The target was a CarD family transcriptional regulator.

Target sequence: MFKQGDRISYPMHGAGYIETIEEKCFLNQKKSYYVLKFLEGNIRVNVPVEGAEKAGLRRIISRDEYNRVMETFKDFSDVDESSNWNRRNRENLEKMKSGNVFELAAVIKSLLKRETSKNLSSSDKKMLGTSMQILVSELALASNKKDEEVKKIITQML

Starting minibinder sequence: MSERVRRAIERLERAYAEALPGKVPVHLEFDVEDDAGLVAAIRKEARRPLLFDITDEEIRRAFLGD

Predicted complex (target, then binder):
Amino acid sequence: MFKQGDRISYPMHGAGYIETIEEKCFLNQKKSYYVLKFLEGNIRVNVPVEGAEKAGLRRIISRDEYNRVMETFKDFSDVDESSNWNRRNRENLEKMKSGNVFELAAVIKSLLKRETSKNLSSSDKKMLGTSMQILVSELALASNKKDEEVKKIITQML
Amino acid sequence: MSERVRRAIERLERAYAEALPGKVPVHLEFDVEDDAGLVAAIRKEARRPLLFDITDEEIRRAFLGD
């Protein structure tokens, strides 16, 4: 159960907060909604209170979890470079949808390592940009750092 | 808000439900003051990589009159 002001993460959107909890009527059904607002963008997402966790809504990670995610960026030897593009793209998209910060970090590591030796496709560049922005927004909030600082730390580890 | 804009928002909401975990219906509200800004915000959201791959052509048609 979440409260107004809770700092949260929502799949594919990154870090945000619960702006309000309101009863709203959509399609002639009155339900309670978490009104989510994100650190970037001009969008509010209304998620039903009933089923919010099923939808992937969660609190932002702890400082300990931040440290563990950052530690995974110190070692790129675990990146699998043998898969074809279609398989990699499908697997990366599923990882991004999971809302799991370690899986999102794995997507970023895979794309960053590939970028050092090859030109990324237009699709890969968009995926890298999006996944980096999503992860960095949460990491920055969890560590009380600016987005730019966290992104610099990650890119310097390559 | 015009009927075309309403249909574009409803299409985005269906794409969210289809693409994101749990298939939970969500409703989108855009934080913009004028119609041009609203159209731009909807187009930006429709081009998000997840939605781009799934719904791009349908959003374009609803929105651009294709």

Every structure and binding effect described here was computed rather than measured.

## Trial 1: L20→Y + R48→M

L20→Y + R48→M was a predicted loss for binding. In the binder's loops, L20 had rested against target Y10 and M12, while R48 had touched target H13 and hydrogen-bonded to the M12 backbone. Tyrosine shifted to target P11, hydrogen-bonding to its backbone. Methionine lay against target M12 but had no side-chain donor to replace arginine's bond. Either mutation could have been responsible, and the starting design remained the running best.

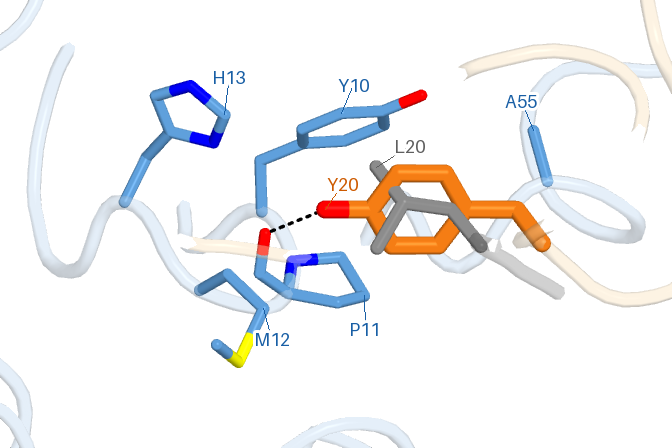
L20→Y near target Y10, P11 and M12, with the old side chain in gray, the new one in orange and target residues in blue. These views use one predicted model apiece and draw its polar contacts as dashes; the text goes by what most predictions agree on, which may be fewer bonds.

## Trial 2: P49→H

Put simply, P49→H was predicted to make the binder stick less tightly. This loop proline had only grazed target K126. Histidine settled against target M12, while binder P21 lost contact with target P11. Proline restricts the backbone, so its value may have lain in shaping the loop. It was retained.

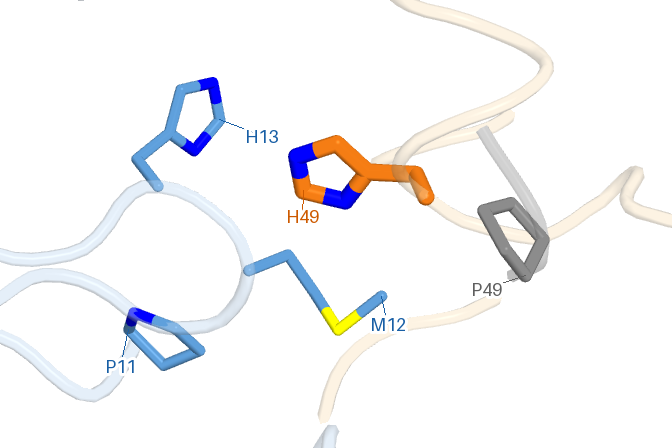
P49→H near target P11, M12 and H13, with the old binder laid onto the new pose.

## Trial 3: V26→T

With V26→T, modelled binding weakened. The binder's loop valine had nestled against target V45 and V47, which threonine only brushed. The two side chains have similar shapes, but threonine swaps a methyl for a hydroxyl, probably a poor match for this hydrophobic patch. Valine stayed.

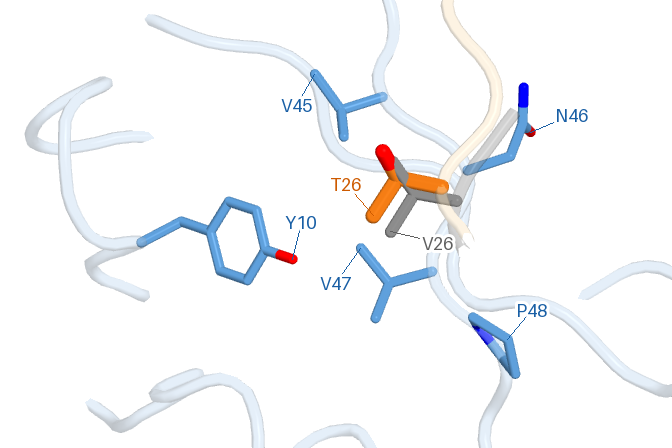
V26→T beside target Y10, V45, N46 and V47.

## Trial 4: G22→W + V24→N

Introduced into the binder, G22→W + V24→N gave a predicted affinity that was severely compromised. Loop residue V24 had fitted against target P48, K54 and A55, and asparagine kept only A55. Tryptophan gained packing and a hydrogen bond at target K54, but binder V26 and L28 lost hydrophobic contacts. A polar group at 24, bulk replacing a flexible glycine, or both may have disturbed the fit. Neither was kept.

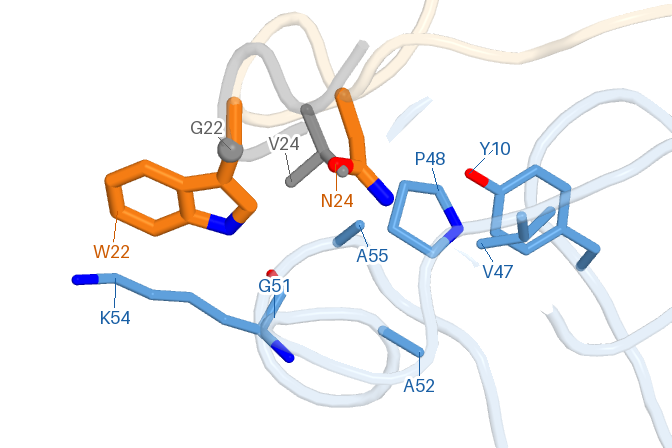
G22→W + V24→N near target P48, K54 and A55.

## Trial 5: Y16→A + R48→T

Y16→A + R48→T was a loss for computed binding. On the binder's first helix, Y16 had leaned on target Y10 and H13 and hydrogen-bonded to the latter, whereas alanine made no lasting contact. Threonine at 48 touched target M12 without bonding to its backbone. The costs of the two mutations could not be separated, and both were dropped.

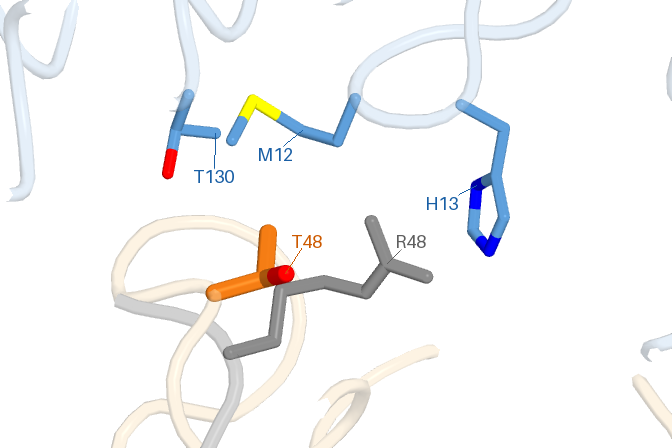
R48→T near target M12, H13 and T130.

## Trial 6: R48→Y + F52→D

R48→Y + F52→D made the binder hold the target less tightly in the prediction. Tyrosine lay against target M12, H13 and T130, but again the hydrogen bond to the M12 backbone disappeared. Binder loop position 52 had no stable target contact before or after, although a new charge there could have altered the loop. The running best was unchanged.

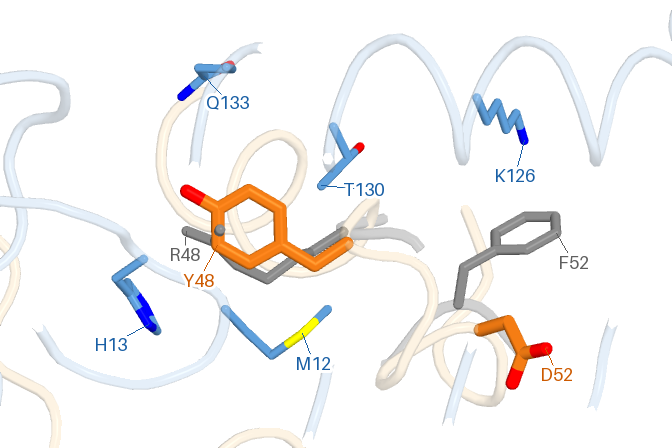
R48→Y + F52→D with target M12, H13, K126 and T130.

## Trial 7: V39→I

With V39→I, predicted binding held about steady. Neither side chain at this position in the binder's second helix engaged the target, which probably explained why an extra carbon mattered so little. The mutation was not carried forward.

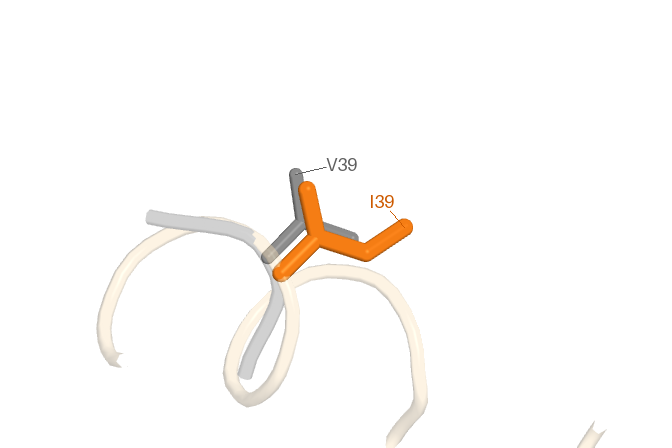
V39→I, with no target residue close enough to be drawn.

## Trial 8: R60→E + L64→F

Introduced together, R60→E + L64→F gave an improved predicted affinity. Both positions sat in the binder's third helix and made no lasting target contact in either form. The contacts therefore did not explain the gain, and neither mutation could be credited alone. The pair entered the running best.

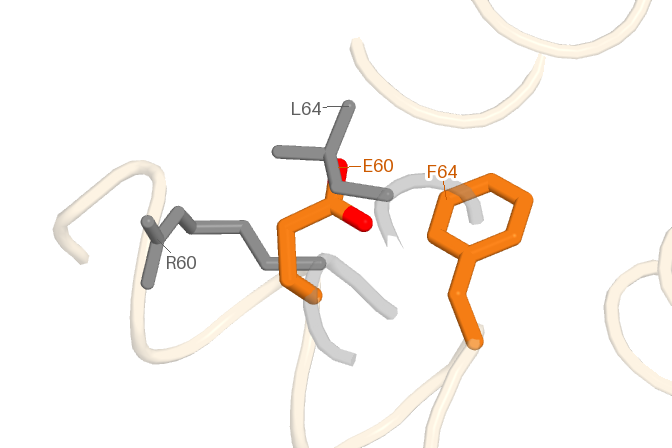
R60→E + L64→F, with no target residue near enough to be shown.

## Trial 9: E29→L

E29→L was a large predicted loss for binding. From the binder's strand, glutamate had formed a salt bridge with target K24 and a hydrogen bond to target N46. Leucine kept the backbone pairing with target R44 and packed against R44 and N46, but could supply neither side-chain bond. Binder H27 also lost a hydrogen bond to target N46. This lone mutation suggested that the site needed polar partners more than added packing, and E29 stayed.

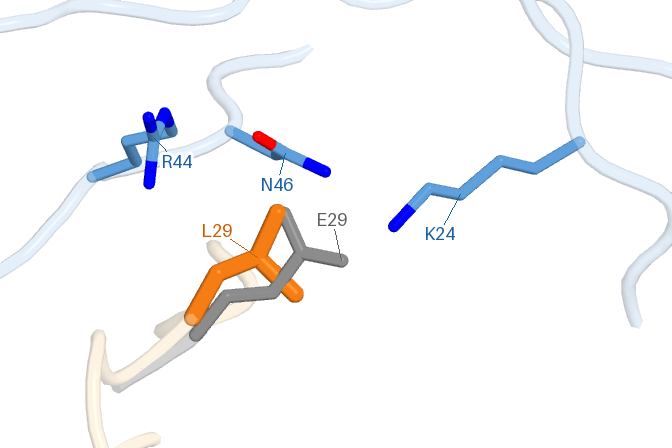
E29→L beside target K24, R44 and N46.

## Trial 10: A19→W + L28→M

Put simply, A19→W + L28→M loosened the binder's predicted hold. In the first helix, residue 19 went from skimming target K97 to making a backbone hydrogen bond with it. On the binder's strand, however, L28 had covered target I43 and V45, and methionine kept only I43. The branched leucine may have fitted better, though tryptophan's bulk could also have been costly. Both mutations were discarded.

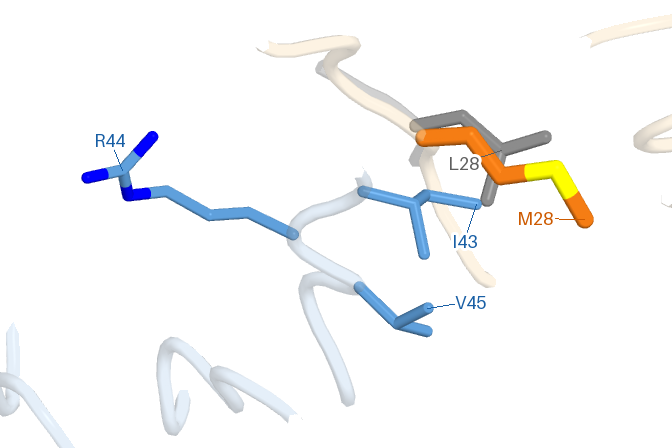
L28→M beside target I43, R44 and V45.

## Trial 11: A41→E + E45→T

With A41→E + E45→T, computed binding improved. On the binder's second helix, glutamate at 41 reached target N42, packing and hydrogen-bonding where alanine had made no steady contact. Threonine at 45 largely withdrew from target I43. Elsewhere, binder R48 traded contact with target H13 for a hydrogen bond to target Q133. The new N42 interaction was a plausible contributor, but was not isolated. Both mutations joined the running best.

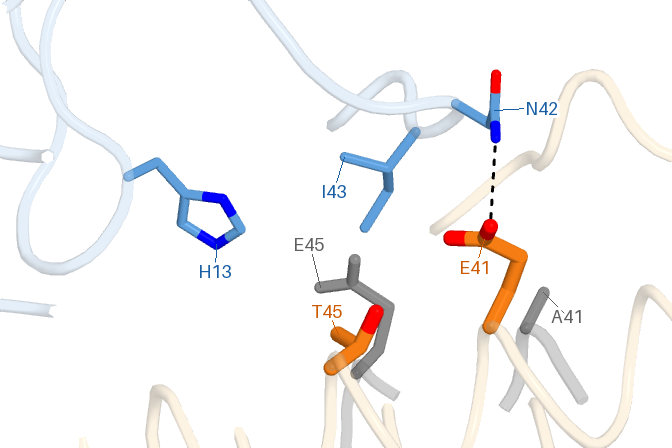
A41→E + E45→T near target H13, N42 and I43.

## Trial 12: Y16→I + P21→E

Introduced into the running best, Y16→I + P21→E gave a sharply reduced predicted affinity. Binder Y16 had packed against and hydrogen-bonded to target H13, while loop residue P21 had rested on target P11. Neither replacement held a target contact. As in trial 5, removing the tyrosine accompanied a setback, suggesting a role for its ring and hydroxyl, though it was never mutated alone. The pair was rejected.

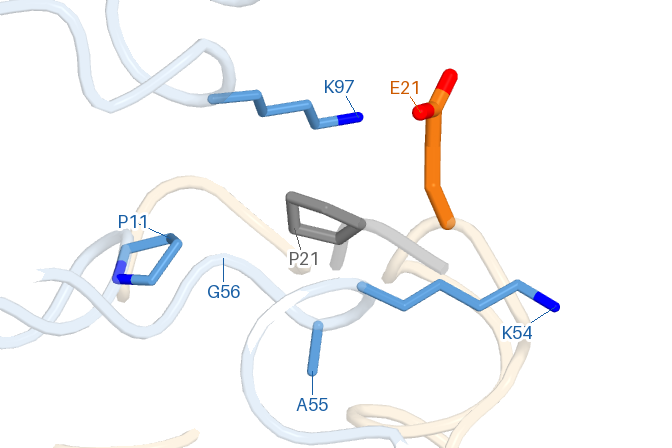
P21→E near target P11, K54, A55 and K97.

## Trial 13: D31→N + R47→H

D31→N + R47→H was roughly binding-neutral in the prediction. Asparagine in the binder's loop preserved the backbone pairing with target N42 but gave up salt bridges to target K37 and R44. Histidine in the second helix removed a like-charge encounter with target K126. Lost attraction and relieved repulsion may have cancelled, or both may have been minor. Neither mutation was adopted.

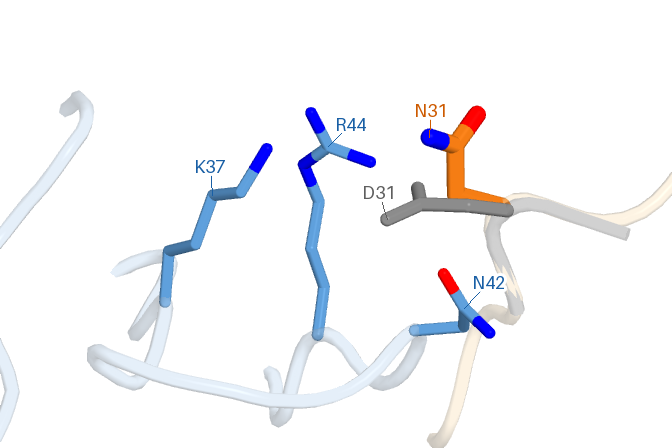
D31→N beside target K37, N42 and R44.

## Trial 14: I54→G

Put simply, I54→G was predicted to make the binder stick more tightly. The loop isoleucine had no stable target contact, and glycine only grazed target K126. Farther away, binder Y16 gained packing with target Y10 and M12, and binder L20 with target P11, while binder P21 and F52 lost contacts. Glycine's flexibility may have let the interface settle differently. This became the running best.

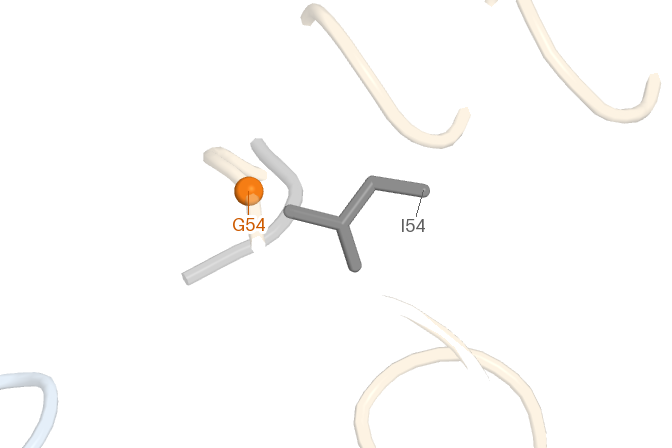
I54→G, with no target residue close enough to be drawn.

## Trial 15: L28→F

With L28→F, predicted binding weakened. Phenylalanine on the binder's strand met target I43 and V45, just as leucine had. Elsewhere, binder Y16 and L50 lost contact with target M12, and binder R47 came near the similarly charged target K126. The larger ring may have preserved its local contacts at the expense of the wider fit. Leucine stayed.

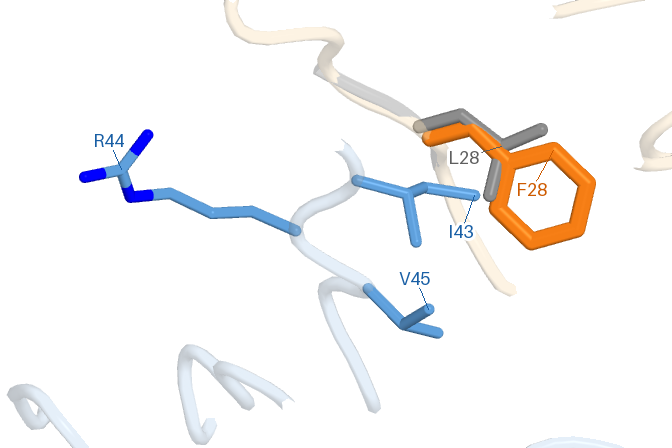
L28→F beside target I43, R44 and V45.

## Trial 16: T45→E + R48→N

Introduced into the binder, T45→E + R48→N gave an improved computed affinity. The restored glutamate in the second helix packed against target I43 and hydrogen-bonded to target H13. Asparagine lost arginine's bond to target Q133 but, unlike methionine, threonine and tyrosine, kept the one to the target M12 backbone. Binder A19 also gained contact with target M12, and binder G54 a backbone hydrogen bond to target K126. A well-placed hydrogen bond at 48 thus seemed more important than positive charge, although neither mutation was tested alone. Both were carried forward.

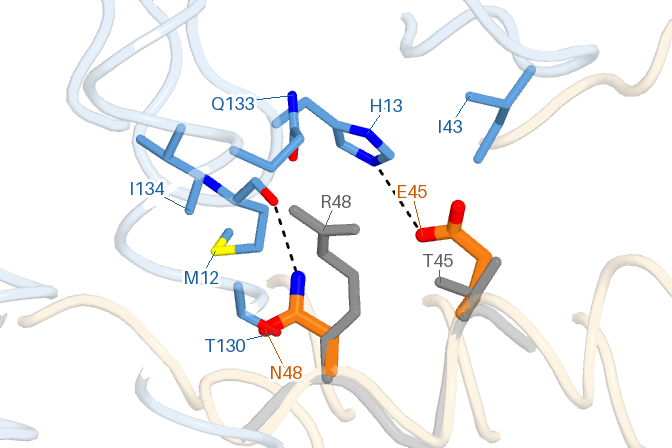
T45→E + R48→N near target M12, H13, I43 and Q133.

## Trial 17: K44→R + L50→E

K44→R + L50→E was a predicted loss for binding. Position 44 in the binder's second helix only skimmed target G41 with either side chain. Glutamate at loop position 50 kept leucine's contacts with target M12, M96 and K97 and added a hydrogen bond to the K97 backbone. Drawing a charge out of water to sit beside methionines may have cost more than that bond returned, though the pairing left the cause uncertain. Neither mutation was kept.

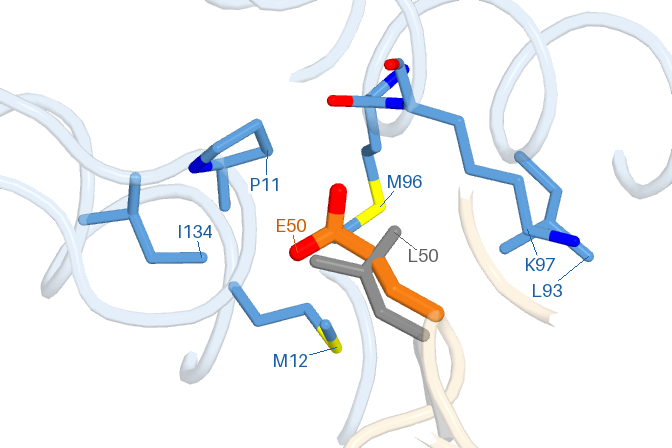
L50→E near target M12, L93, M96 and K97.

## What the predictions favored

The best design overall came from trial 16, with a confidently modelled interface and far better predicted binding than the start. It carried A41→E + R48→N + I54→G + R60→E + L64→F.

Final sequence: MSERVRRAIERLERAYAEALPGKVPVHLEFDVEDDAGLVAEIRKEARNPLLFDGTDEEIERAFFGD

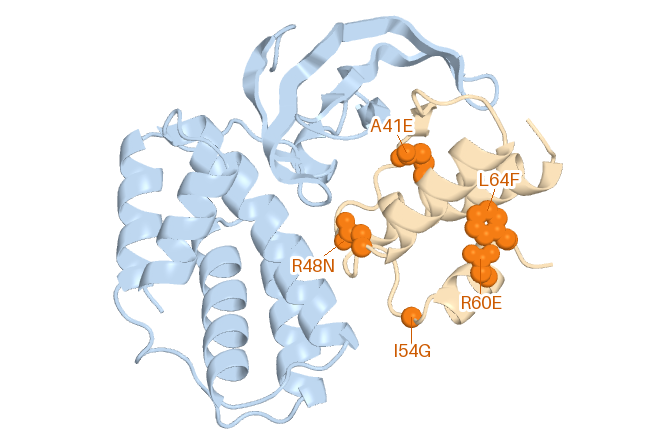
The final complex, with the target in pale blue, the binder in pale orange and side chains that differ from the start as orange spheres.

The predictions favored a binder whose H27, E29 and D31 paired backbone to backbone with target N46, R44 and N42. Along this stretch they preferred aliphatic side chains of modest size: binder V24 against target P48 and A55, V26 against target V45 and V47, and L28 against target I43 and V45. Glutamate at 29, facing target K24 and N46, was the clearest polar preference.

Around target M12 and H13, the favored binder offered an aromatic hydrogen-bonding residue at 16, leucines at 20 and 50, and a side chain at 48 able to bond to the M12 backbone. Its glutamates at 41 and 45 reached target N42 and H13. Glycine at 54 and the E60 and F64 pair were also favored, perhaps indirectly.

The predictions argued against leucine at binder position 29, threonine at 26, phenylalanine at 28 and histidine at 49. Less certainly, because the mutations came in pairs, they disfavored removing Y16, losing the hydrogen bond from 48 to target M12, and placing polar or charged groups at 24 and 50.